# Substitutions in an antibody Fv against a DeoR-family fructose operon repressor

The target is a DeoR-family transcriptional repressor of the fructose operon from Pseudomonadota, possibly just one domain of it.

Target sequence: MAEYFIRQFNVDKLILNAASIDVDRGLICTSSPVNASVARAMIDVSNRVIVVADHSKFTKSSLSVITRIEDVGVIVTDAGARGIIETVPEKLRKKFVIAH

Starting Fv: VH: EVKLLESGGGLVKPGGSLKLSCTASGISYLYYMMSWVRQIPEKRLEWVASIVFPDLAFYPDSVAGRFTISRDNVRNILYLQMSSLRSEDTALYYCARGKKAAYWGQGTLVTVSS VL: DIVMTQAAFSNPVTLGTSASISCRSTKSLDVPFANIQLYWYLQKPGQSPQLLIYQLDNLFSGVPNRFSSSGSGTDFTLRISRVEAEDVGVYYCAQNLNHKRTFGGGTKLEIK

Structure prediction before any mutation:
């Protein structure tokens, strides 16, 4: 299953849907330990790592950790996340992009 | 815990061939970038091969066509097949794991000499 | 291939003072929506290289925060505040854009 998913993958770019983003701990999480493990390896081989999450995903969570916010290139979200993004440390705030 | 161990170095004549191995323990490296980096003692580090999932390989011009990186995903072994060896290939050869290259072995010495 | 250039020696520094090491690439390492793939390694005599900083400015686990890195485009700098005797060694910058890792020539840090 993991090998099937990876075989369809372009090593130039990885696009992930996050189950949650915990901005206080700086973590990007998914609901499955298996998906987290596969995602971590795919992040290692990709030139660009793009995480997609709407504003409802910015929650504190005990879900499986994929990686830290600092390890991804950009997080694409919506306008509802503006308030939460302002709480993020300056160094990491640049990673957030609001899509229209 | 990730540990890397290189082997297969030795003395070889110019024009000869040698196959290096790197074993990894503690975690599968199937999906991780793996690299070979060489160093002449007290000289700069020089990258010589990378392999990424699924088995896409990259080389600098200095070794392209002479070196082949490969791996055995079942045994967790990384290889470097070297052919048409030259004196300038004499170096300590390290393997390194991951995009960060945070884990390195201790190196295996290749000496190309008459 | 992207060539990384460093001076072979830093200016000798007094213990407890700051040191800076420059690194330059032949091609911009900036990629839209991606972390800059610039890395710093320290090689102490007789040892394998050890990672200090990854993706421009992230400290690797266990590395003291007196190490920092900055830069963009083609120009990058490693800064060491409060240099200690244990910091002696050769510092390499490296890039890993498009899976083709290349290293600078290394800069030897010298203590007065």
């Amino acid at each position: 299953m993991a090998e099937y998913f990876i075989r369809q993958f372009n090593v130039d770019k990885l696009i992930l849907n996050a189950a949650s983003i915990d901005v206080d701990r700086g973590l990007i999480c998914t609901s499955s330990p298996v998906n987290a493990s596969v995602a971590r390896a795919m992040i290692d081989v990709s030139n660009r790592v793009i995480v997609v999450a709407d504003h409802s995903k910015f929650t504190k969570s005990s879900l499986s950790v994929i990686t830290r916010i600092e390890d991804v290139g950009v997080i694409v979200t919506d306008a509802g996340a503006r308030g939460i993004i302002e709480t993020v440390p300056e160094k990491l705030r640049k990673k957030f992009v609001i899509a229209h | 815990e990730v540990k890397l161990l290189e082997s297969g170095g030795g003395l070889v004549k110019p024009g000869g061939s040698l196959k290096l191995s790197c074993t990894a323990s503690g975690i599968s490296y199937l999906y991780y970038m793996m690299s070979w980096v060489r160093q002449i003692p007290e000289k700069r580090l020089e990258w010589v091969a990378s392999i990424v999932f699924p088995d896409l390989a990259f080389y600098p011009d200095s070794v392209a066509g002479r070196f082949t990186i490969s791996r055995d995903n079942v045994r967790n072994i990384l290889y470097l097949q070297m052919s048409s060896l030259r004196s300038e290939d004499t170096a300590l050869y390290y393997c390194a794991r991951g995009k960060k290259a945070a884990y390195w072995g201790q190196g295996t010495l290749v000496t190309v000499s008459s | 291939d992207i060539v990384m250039t460093q001076a072979a020696f830093s200016n000798p520094v007094t213990l407890g003072t700051s040191a800076s090491i420059s690194c330059r690439s032949t091609k911009s390492l900036d990629v839209p929506f991606a972390n800059i793939q610039l890395y710093w390694y320290l090689q102490k005599p007789g040892q394998s290289p050890q990672l200090l900083i990854y993706q421009l400015d992230n400290l690797f686990s266990g590395v003291p925060n007196r190490f920092s890195s900055s830069g963009s485009g083609t120009d990058f700098t490693l800064r060491i505040s409060r240099v200690e005797a244990e910091d002696v060694g050769v510092y390499y910058c490296a890039q890993n854009l498009n899976h083709k890792r290349t290293f600078g020539g290394g800069t030897k840090l010298e203590i007065k």

The site spans helical residues, including A41, D44, E70, D71, K91 and K95, strand residues such as R48 and V74, and loop residues such as V11, S46 and N47.

All structures and binding outcomes here come from computation, not experiment. Binder residues carry H: or L: for the heavy or light chain, each numbered sequentially, and unprefixed residues belong to the target. Each variant is built on and compared with the reference, the best design so far.

## L:P32L + L:F33V + L:N58T

Following L:P32L + L:F33V + L:N58T, how does the binder compare with the reference?

Result: It is predicted to bind far worse. In the reference, CDR-L1 residues L:P32 and L:F33 graze R48 and rest on V74, respectively, while L:N58 in CDR-L2 lies against E70 and hydrogen-bonds to K91. The variant has no reliable placement, so no one substitution can be blamed.

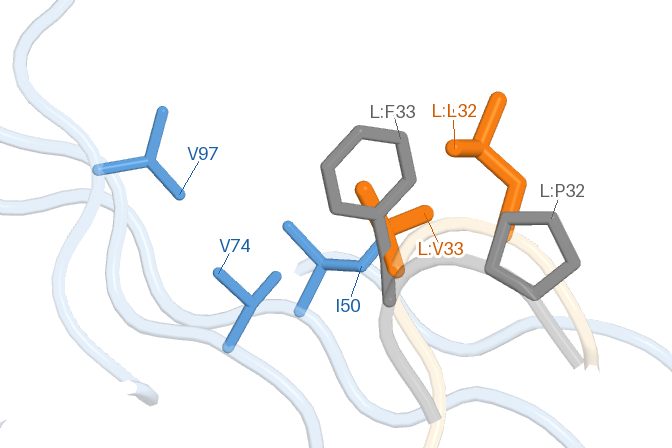
L:F33V and L:P32L near I50, V74 and V97, with old side chains gray, new ones orange and target residues blue. The close-ups each come from a single predicted structure, whose polar contacts are dashed; some don't hold up in repeat predictions, and the text doesn't count them.

## H:Y32K + H:V52W + L:A34Y

Hypothetically, would H:Y32K + H:V52W + L:A34Y make binding worse or better?

Result: Much worse, by prediction. The original residues meet A41 and D44 (H:Y32), V45 (H:V52) and R48 (L:A34). Two small side chains become large rings, which may crowd the interface, but the modelled complex is too uncertain to tell.

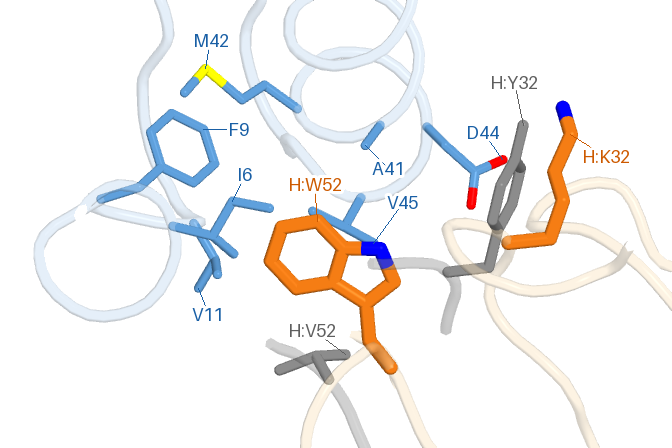
H:V52W and H:Y32K with target residues including A41, D44 and V45.

## H:G98S + L:N35G + L:Y54Q

What's the verdict on H:G98S + L:N35G + L:Y54Q?

Result: Unfavourable, with far weaker predicted binding and no dependable pose. H:G98 only brushes D44, but L:N35 hydrogen-bonds to K95 and the backbone of E70 and V72, and framework residue L:Y54 bonds to E70 and D71. Disturbing both polar contacts at once is a plausible cause.

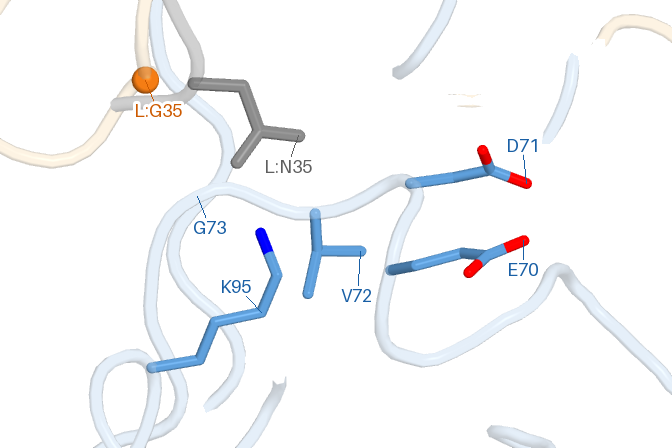
L:N35G beside E70, V72 and K95.

## L:N35D + L:N58G

Does L:N35D + L:N58G bring about stronger binding than the reference has?

Result: No, predicted binding weakens sharply, and the Fv finds no convincing position. Aspartate lacks asparagine's ability to donate side-chain hydrogen bonds and adds negative charge near E70 and D71. Glycine removes the side chain that reaches E70 and K91. Either change could be responsible.

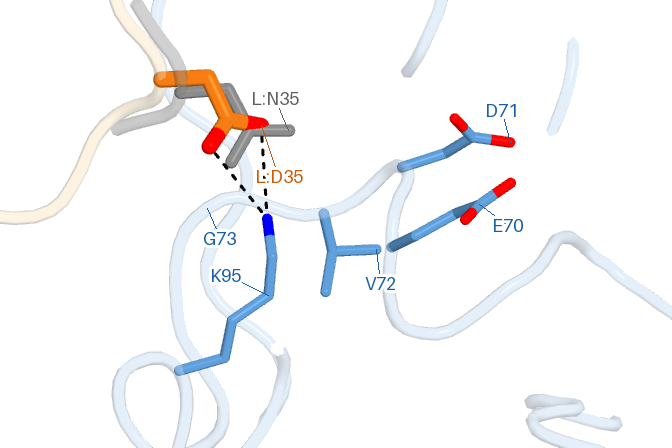
L:N35D beside E70, D71, V72 and K95.

## H:Y31L + H:F53A + H:K99Y

After H:Y31L + H:F53A + H:K99Y, how does the binder compare?

Result: It is expected to bind far worse, with no trustworthy pose. In the reference, H:Y31 rests on A41 and H:F53 skims V11 and V45. H:K99, in CDR-H3, lies along D44 and hydrogen-bonds to the backbone of I43 and S46. Tyrosine probably cannot mimic that flexible, amine-tipped side chain, though its effect is not isolated.

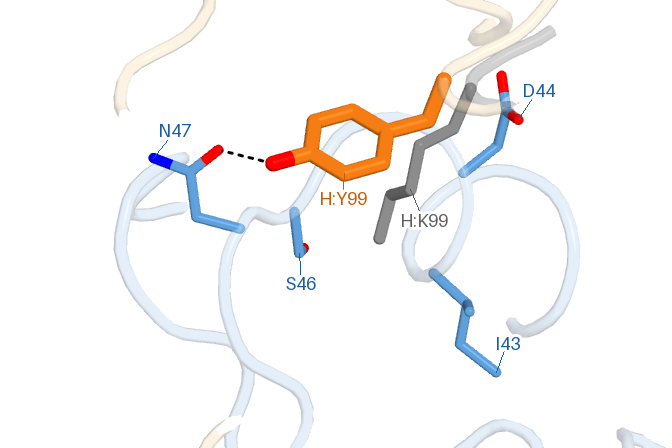
H:K99Y among I43, D44, S46 and N47.

## L:Q55S

Would L:Q55S make this binder worse or better?

Result: Neither, as modelled. The CDR-L2 glutamine only grazes E70 and D71, and serine makes no consistent contact. L:N35 also loses its bond to the V72 backbone, apparently at little cost. The reference stays.

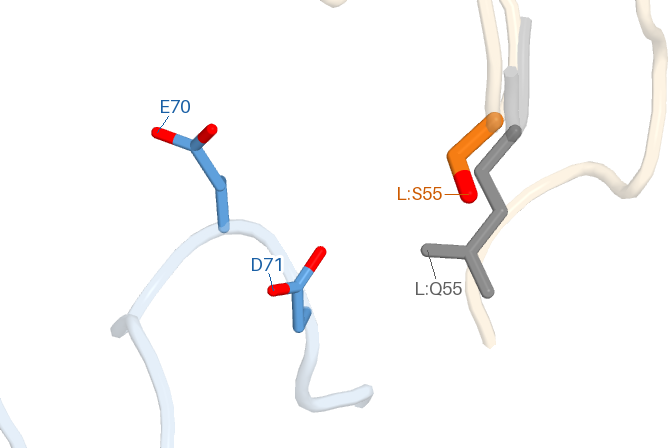
L:Q55S near E70 and D71.

## H:Y32N + L:N35K

What's the verdict on H:Y32N + L:N35K?

Result: Strongly unfavourable for predicted binding, with no settled pose. The ring against A41 and D44 is gone, and a long, positive side chain replaces the amide beside K95. Repulsion between the lysines is possible, but the two substitutions cannot be separated.

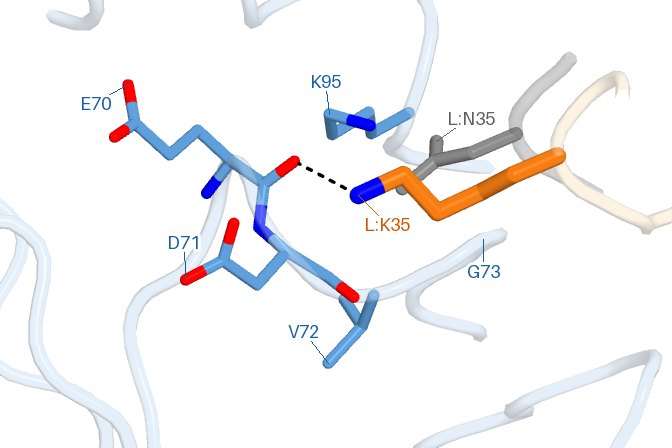
L:N35K beside E70, V72 and K95.

## H:Y31W + L:A34S + L:N35F

Does H:Y31W + L:A34S + L:N35F strengthen binding?

Result: No, computed binding is far weaker and the placement unreliable. The substitutions enlarge the ring on A41, add a hydroxyl beside R48 and remove the amide that bonds to E70, V72 and K95. Every variant altering L:N35 so far fares badly, though always with other changes present.

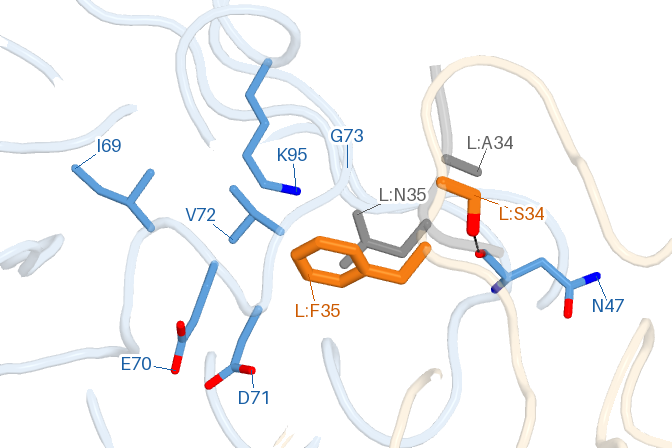
L:N35F and L:A34S with target residues including N47, E70, V72 and K95.

## H:Y31L

Following H:Y31L alone, how does the binder compare with the reference?

Result: It is predicted to bind comparably, and the reference stays. Leucine covers A41 as tyrosine does, so a nonpolar side chain seems sufficient in this setting. The L:N35 bond to V72 again drops out. The earlier loss with H:Y31L therefore probably involves H:F53A or H:K99Y.

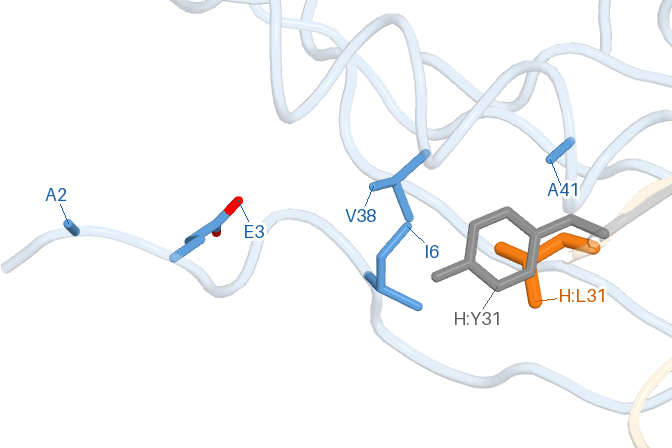
H:Y31L near A2, E3, I6, V38 and A41.

## L:N35Q

Hypothetically, would L:N35Q make binding worse or better?

Result: Worse, in the prediction. Glutamine keeps the bonds to K95 and the E70 backbone but merely leans on V72, and H:K99 loses its bond to I43. Losing the V72 bond is tolerated elsewhere, so the likelier problem is fit: this spot seems to suit an amide of asparagine's length.

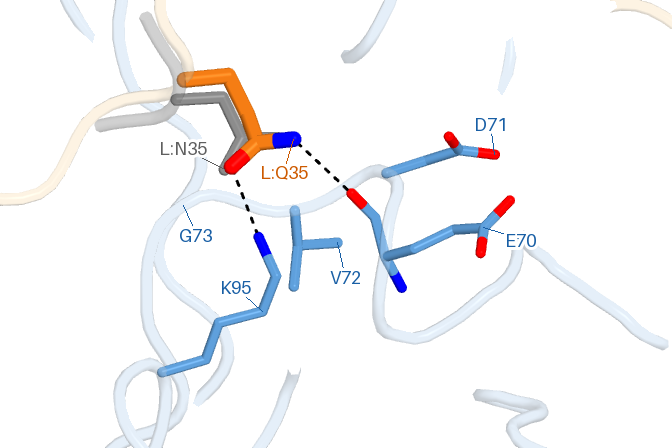
L:N35Q beside E70, V72 and K95.

## L:D57Y

What's the verdict on L:D57Y?

Result: Neutral, with predicted binding about unchanged and the reference retained. The CDR-L2 aspartate forms a salt bridge and a backbone hydrogen bond with K91, whereas tyrosine makes no lasting contact. H:K99 trades its I43 and S46 bonds for one to N47, and L:N35 releases V72. The salt bridge appears dispensable, perhaps because water competes for such charges.

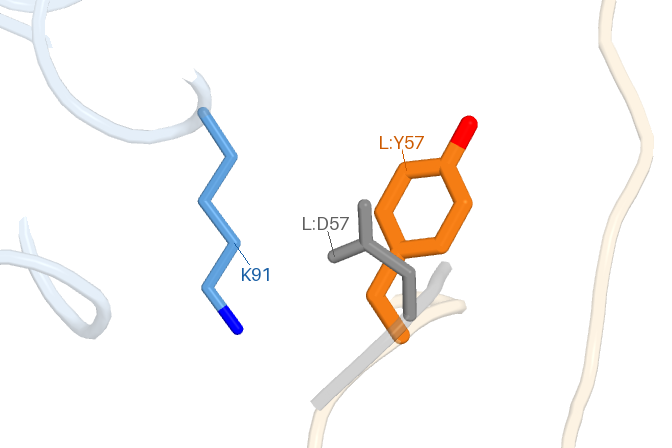
L:D57Y near K91.

## H:Y32L + H:G98S

Does H:Y32L + H:G98S bring about stronger binding?

Result: No; modelled binding roughly matches the reference, which stays. Leucine keeps the contact with D44 but not A41, and serine brushes D44 as glycine does. H:F53 gains contact with M42, while the H:K99 bond to I43, an L:N98 bond to N47 and the L:N58 contact with E70 disappear. An aromatic ring at H:32 seems optional.

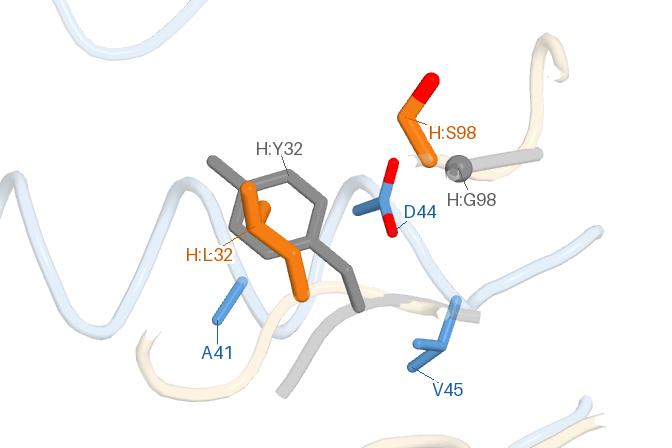
H:Y32L and H:G98S near A41, D44 and V45.

## L:Q37H

Following L:Q37H, how does the binder compare with the reference?

Result: It is predicted to bind better. The CDR-L1 glutamine hardly reaches N47, whereas histidine lies against it and hydrogen-bonds to its backbone. A rigid ring with polar nitrogens plausibly suits this loop by doing both jobs. H:K99 shifts its bonding from I43 and S46 to N47, and L:N35 lets go of V72. This variant becomes the reference.

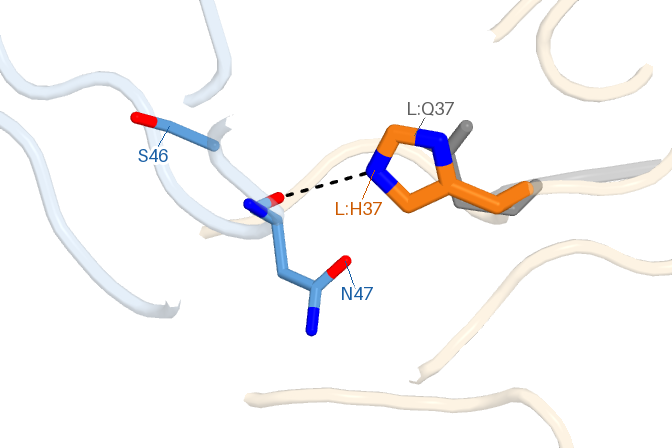
L:Q37H beside S46 and N47.

## H:S28D + H:M33A + H:F53G

Would H:S28D + H:M33A + H:F53G make this binder worse or better?

Result: Better, as computed. H:D28 hydrogen-bonds to S37, where serine has no regular partner. H:A33 keeps the bond to D44, which uses the binder's backbone. H:F53 rests on F9 in the reference, while glycine only grazes I6.

H:Y31 moves off A41 toward A2 and I6, H:P54 meets R7, and L:H99 loses a bond to the V11 backbone. Smaller side chains may let the heavy chain settle against the target's first helix, though the credit cannot be divided. All three substitutions carry forward.

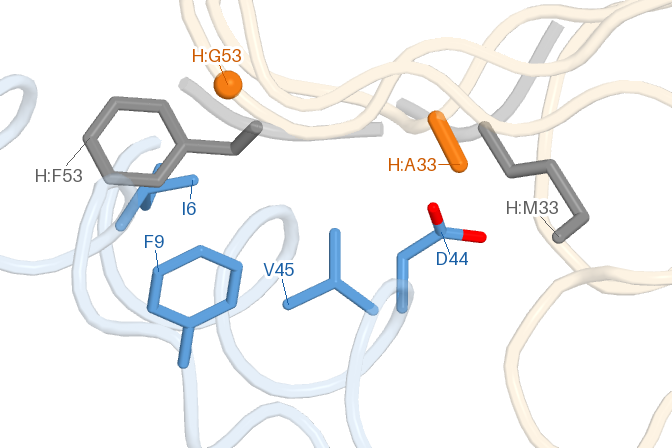
H:M33A and H:F53G near I6, F9, D44 and V45.

## H:Y31L + L:H37Q

What's the verdict on H:Y31L + L:H37Q?

Result: Unfavourable, with far weaker predicted binding. H:Y31 now lies on A2, E3 and I6, and leucine exchanges E3 for A41. Glutamine at L:37 gives up the hold on N47, although H:K99 regains its S46 bond. Undoing L:Q37H probably contributes, and H:Y31L, harmless before, may matter more in its new surroundings.

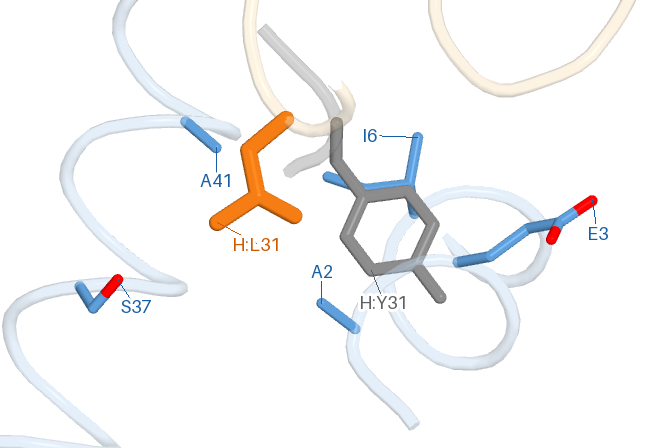
H:Y31L near A2, E3, I6, S37 and A41.

## L:H99F

Does L:H99F bring about stronger binding than the reference has?

Result: No, predicted binding weakens. Both rings at this CDR-L3 position touch V11 and V45, and phenylalanine adds S46, but it cannot make histidine's hydrogen bond to the V45 backbone. L:H37 stops resting on N47, H:Y32 leaves R40, and H:K99 switches from N47 back to I43 and S46. Extra nonpolar contact apparently does not compensate.

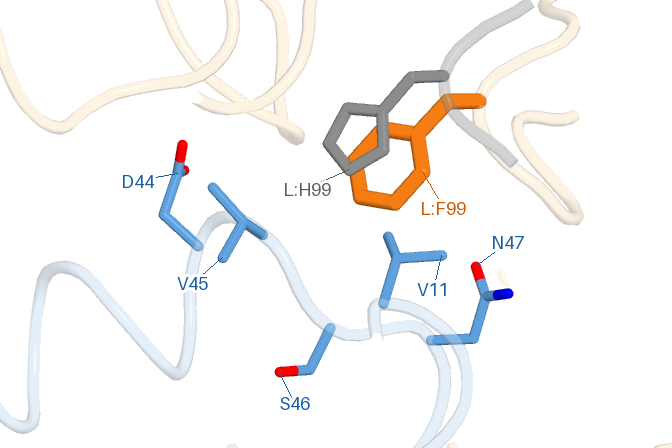
L:H99F near V11, V45, S46 and N47.

## H:G53Y

Following H:G53Y, how does the binder compare?

Result: It is expected to bind worse. Tyrosine reaches F9, where glycine only skims I6, but H:Y31 retreats from A2 and I6 to A41, and H:Y32 loses R40. H:K99 regains S46, while H:K100 comes near the like-charged R68. A ring at this CDR-H2 position seems to hold the heavy chain off the first helix, consistent with the earlier shift on removing H:F53.

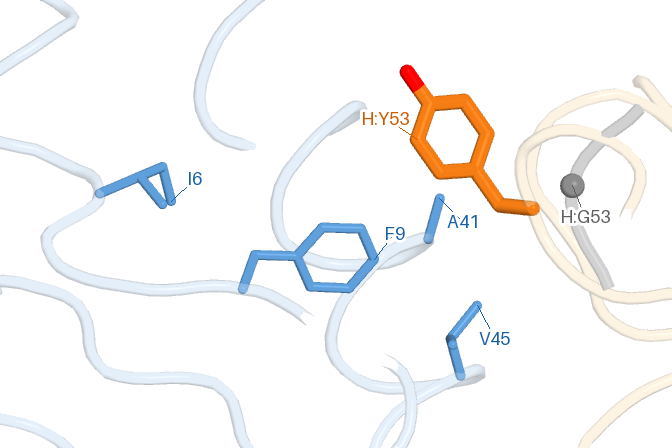
H:G53Y near I6, F9, A41 and V45.

## H:Y32G + L:F33W

Hypothetically, would H:Y32G + L:F33W make binding worse or better?

Result: Better, by prediction. Glycine gives up most of tyrosine's contact with R40, A41 and D44, but H:Y29 takes over all three, perhaps using the vacated space. Tryptophan stays on V74, offering a broader nonpolar face than phenylalanine. The H:K99 bond to N47 and an L:Y54 bond to R68 are lost. Neither substitution is tested alone, and both carry forward.

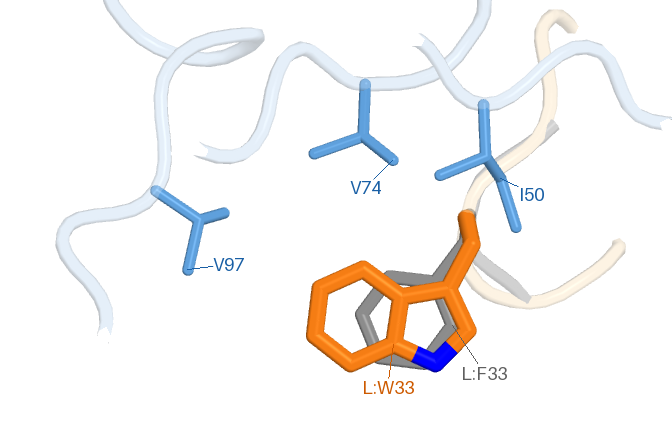
L:F33W near I50, V74 and V97.

## The resulting design

The best design combines H:S28D + H:Y32G + H:M33A + H:F53G + L:F33W + L:Q37H. It is predicted to bind far better than the starting Fv, with moderate confidence in the modelled interface.

Final Fv: VH: EVKLLESGGGLVKPGGSLKLSCTASGIDYLYGAMSWVRQIPEKRLEWVASIVGPDLAFYPDSVAGRFTISRDNVRNILYLQMSSLRSEDTALYYCARGKKAAYWGQGTLVTVSS VL: DIVMTQAAFSNPVTLGTSASISCRSTKSLDVPWANIHLYWYLQKPGQSPQLLIYQLDNLFSGVPNRFSSSGSGTDFTLRISRVEAEDVGVYYCAQNLNHKRTFGGGTKLEIK

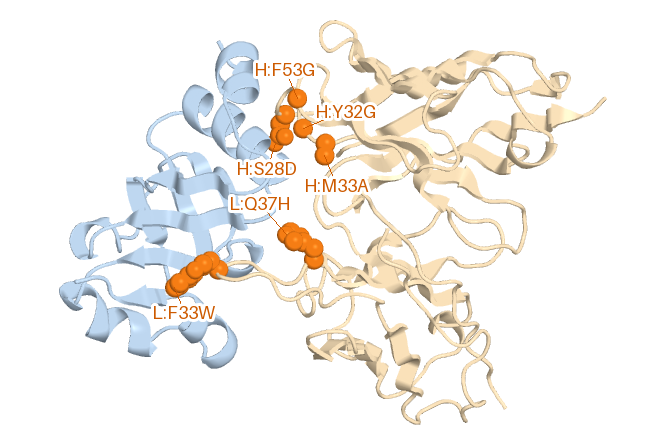
The whole final complex, with the target pale blue, the binder pale orange and side chains that differ from the start as orange spheres.

## What this target wants from a binder

The predictions favor well-fitted hydrogen bonds to the target's backbone. Histidine at L:37 engages N47, histidine at L:99 engages V45, and asparagine at L:35 reaches E70 along with K95. Single substitutions support each choice. H:K99 also bonds to I43 and S46, and the backbones of H:A33 and H:K99 hold D44, though their roles are not tested in isolation.

Around these, the favored design places aromatic side chains on the target's helices and strand: H:Y29 across S37, R40, A41 and D44, H:Y31 on E3 and I6, and L:W33 on V74. Small residues at H:32, H:33 and H:53 appear to leave room for the heavy-chain contacts. L:Y54 bonds to E70 and D71, L:N58 to K91 and L:N98 to N47. Salt bridges pair H:D28 with R40, H:D55 with R7, H:K100 with D71 and L:D57 with K91, although the last appears expendable.

The predictions disfavor replacing L:N35, even with glutamine, returning L:37 to glutamine, putting a nonpolar ring at L:99 and restoring aromatic bulk at H:53.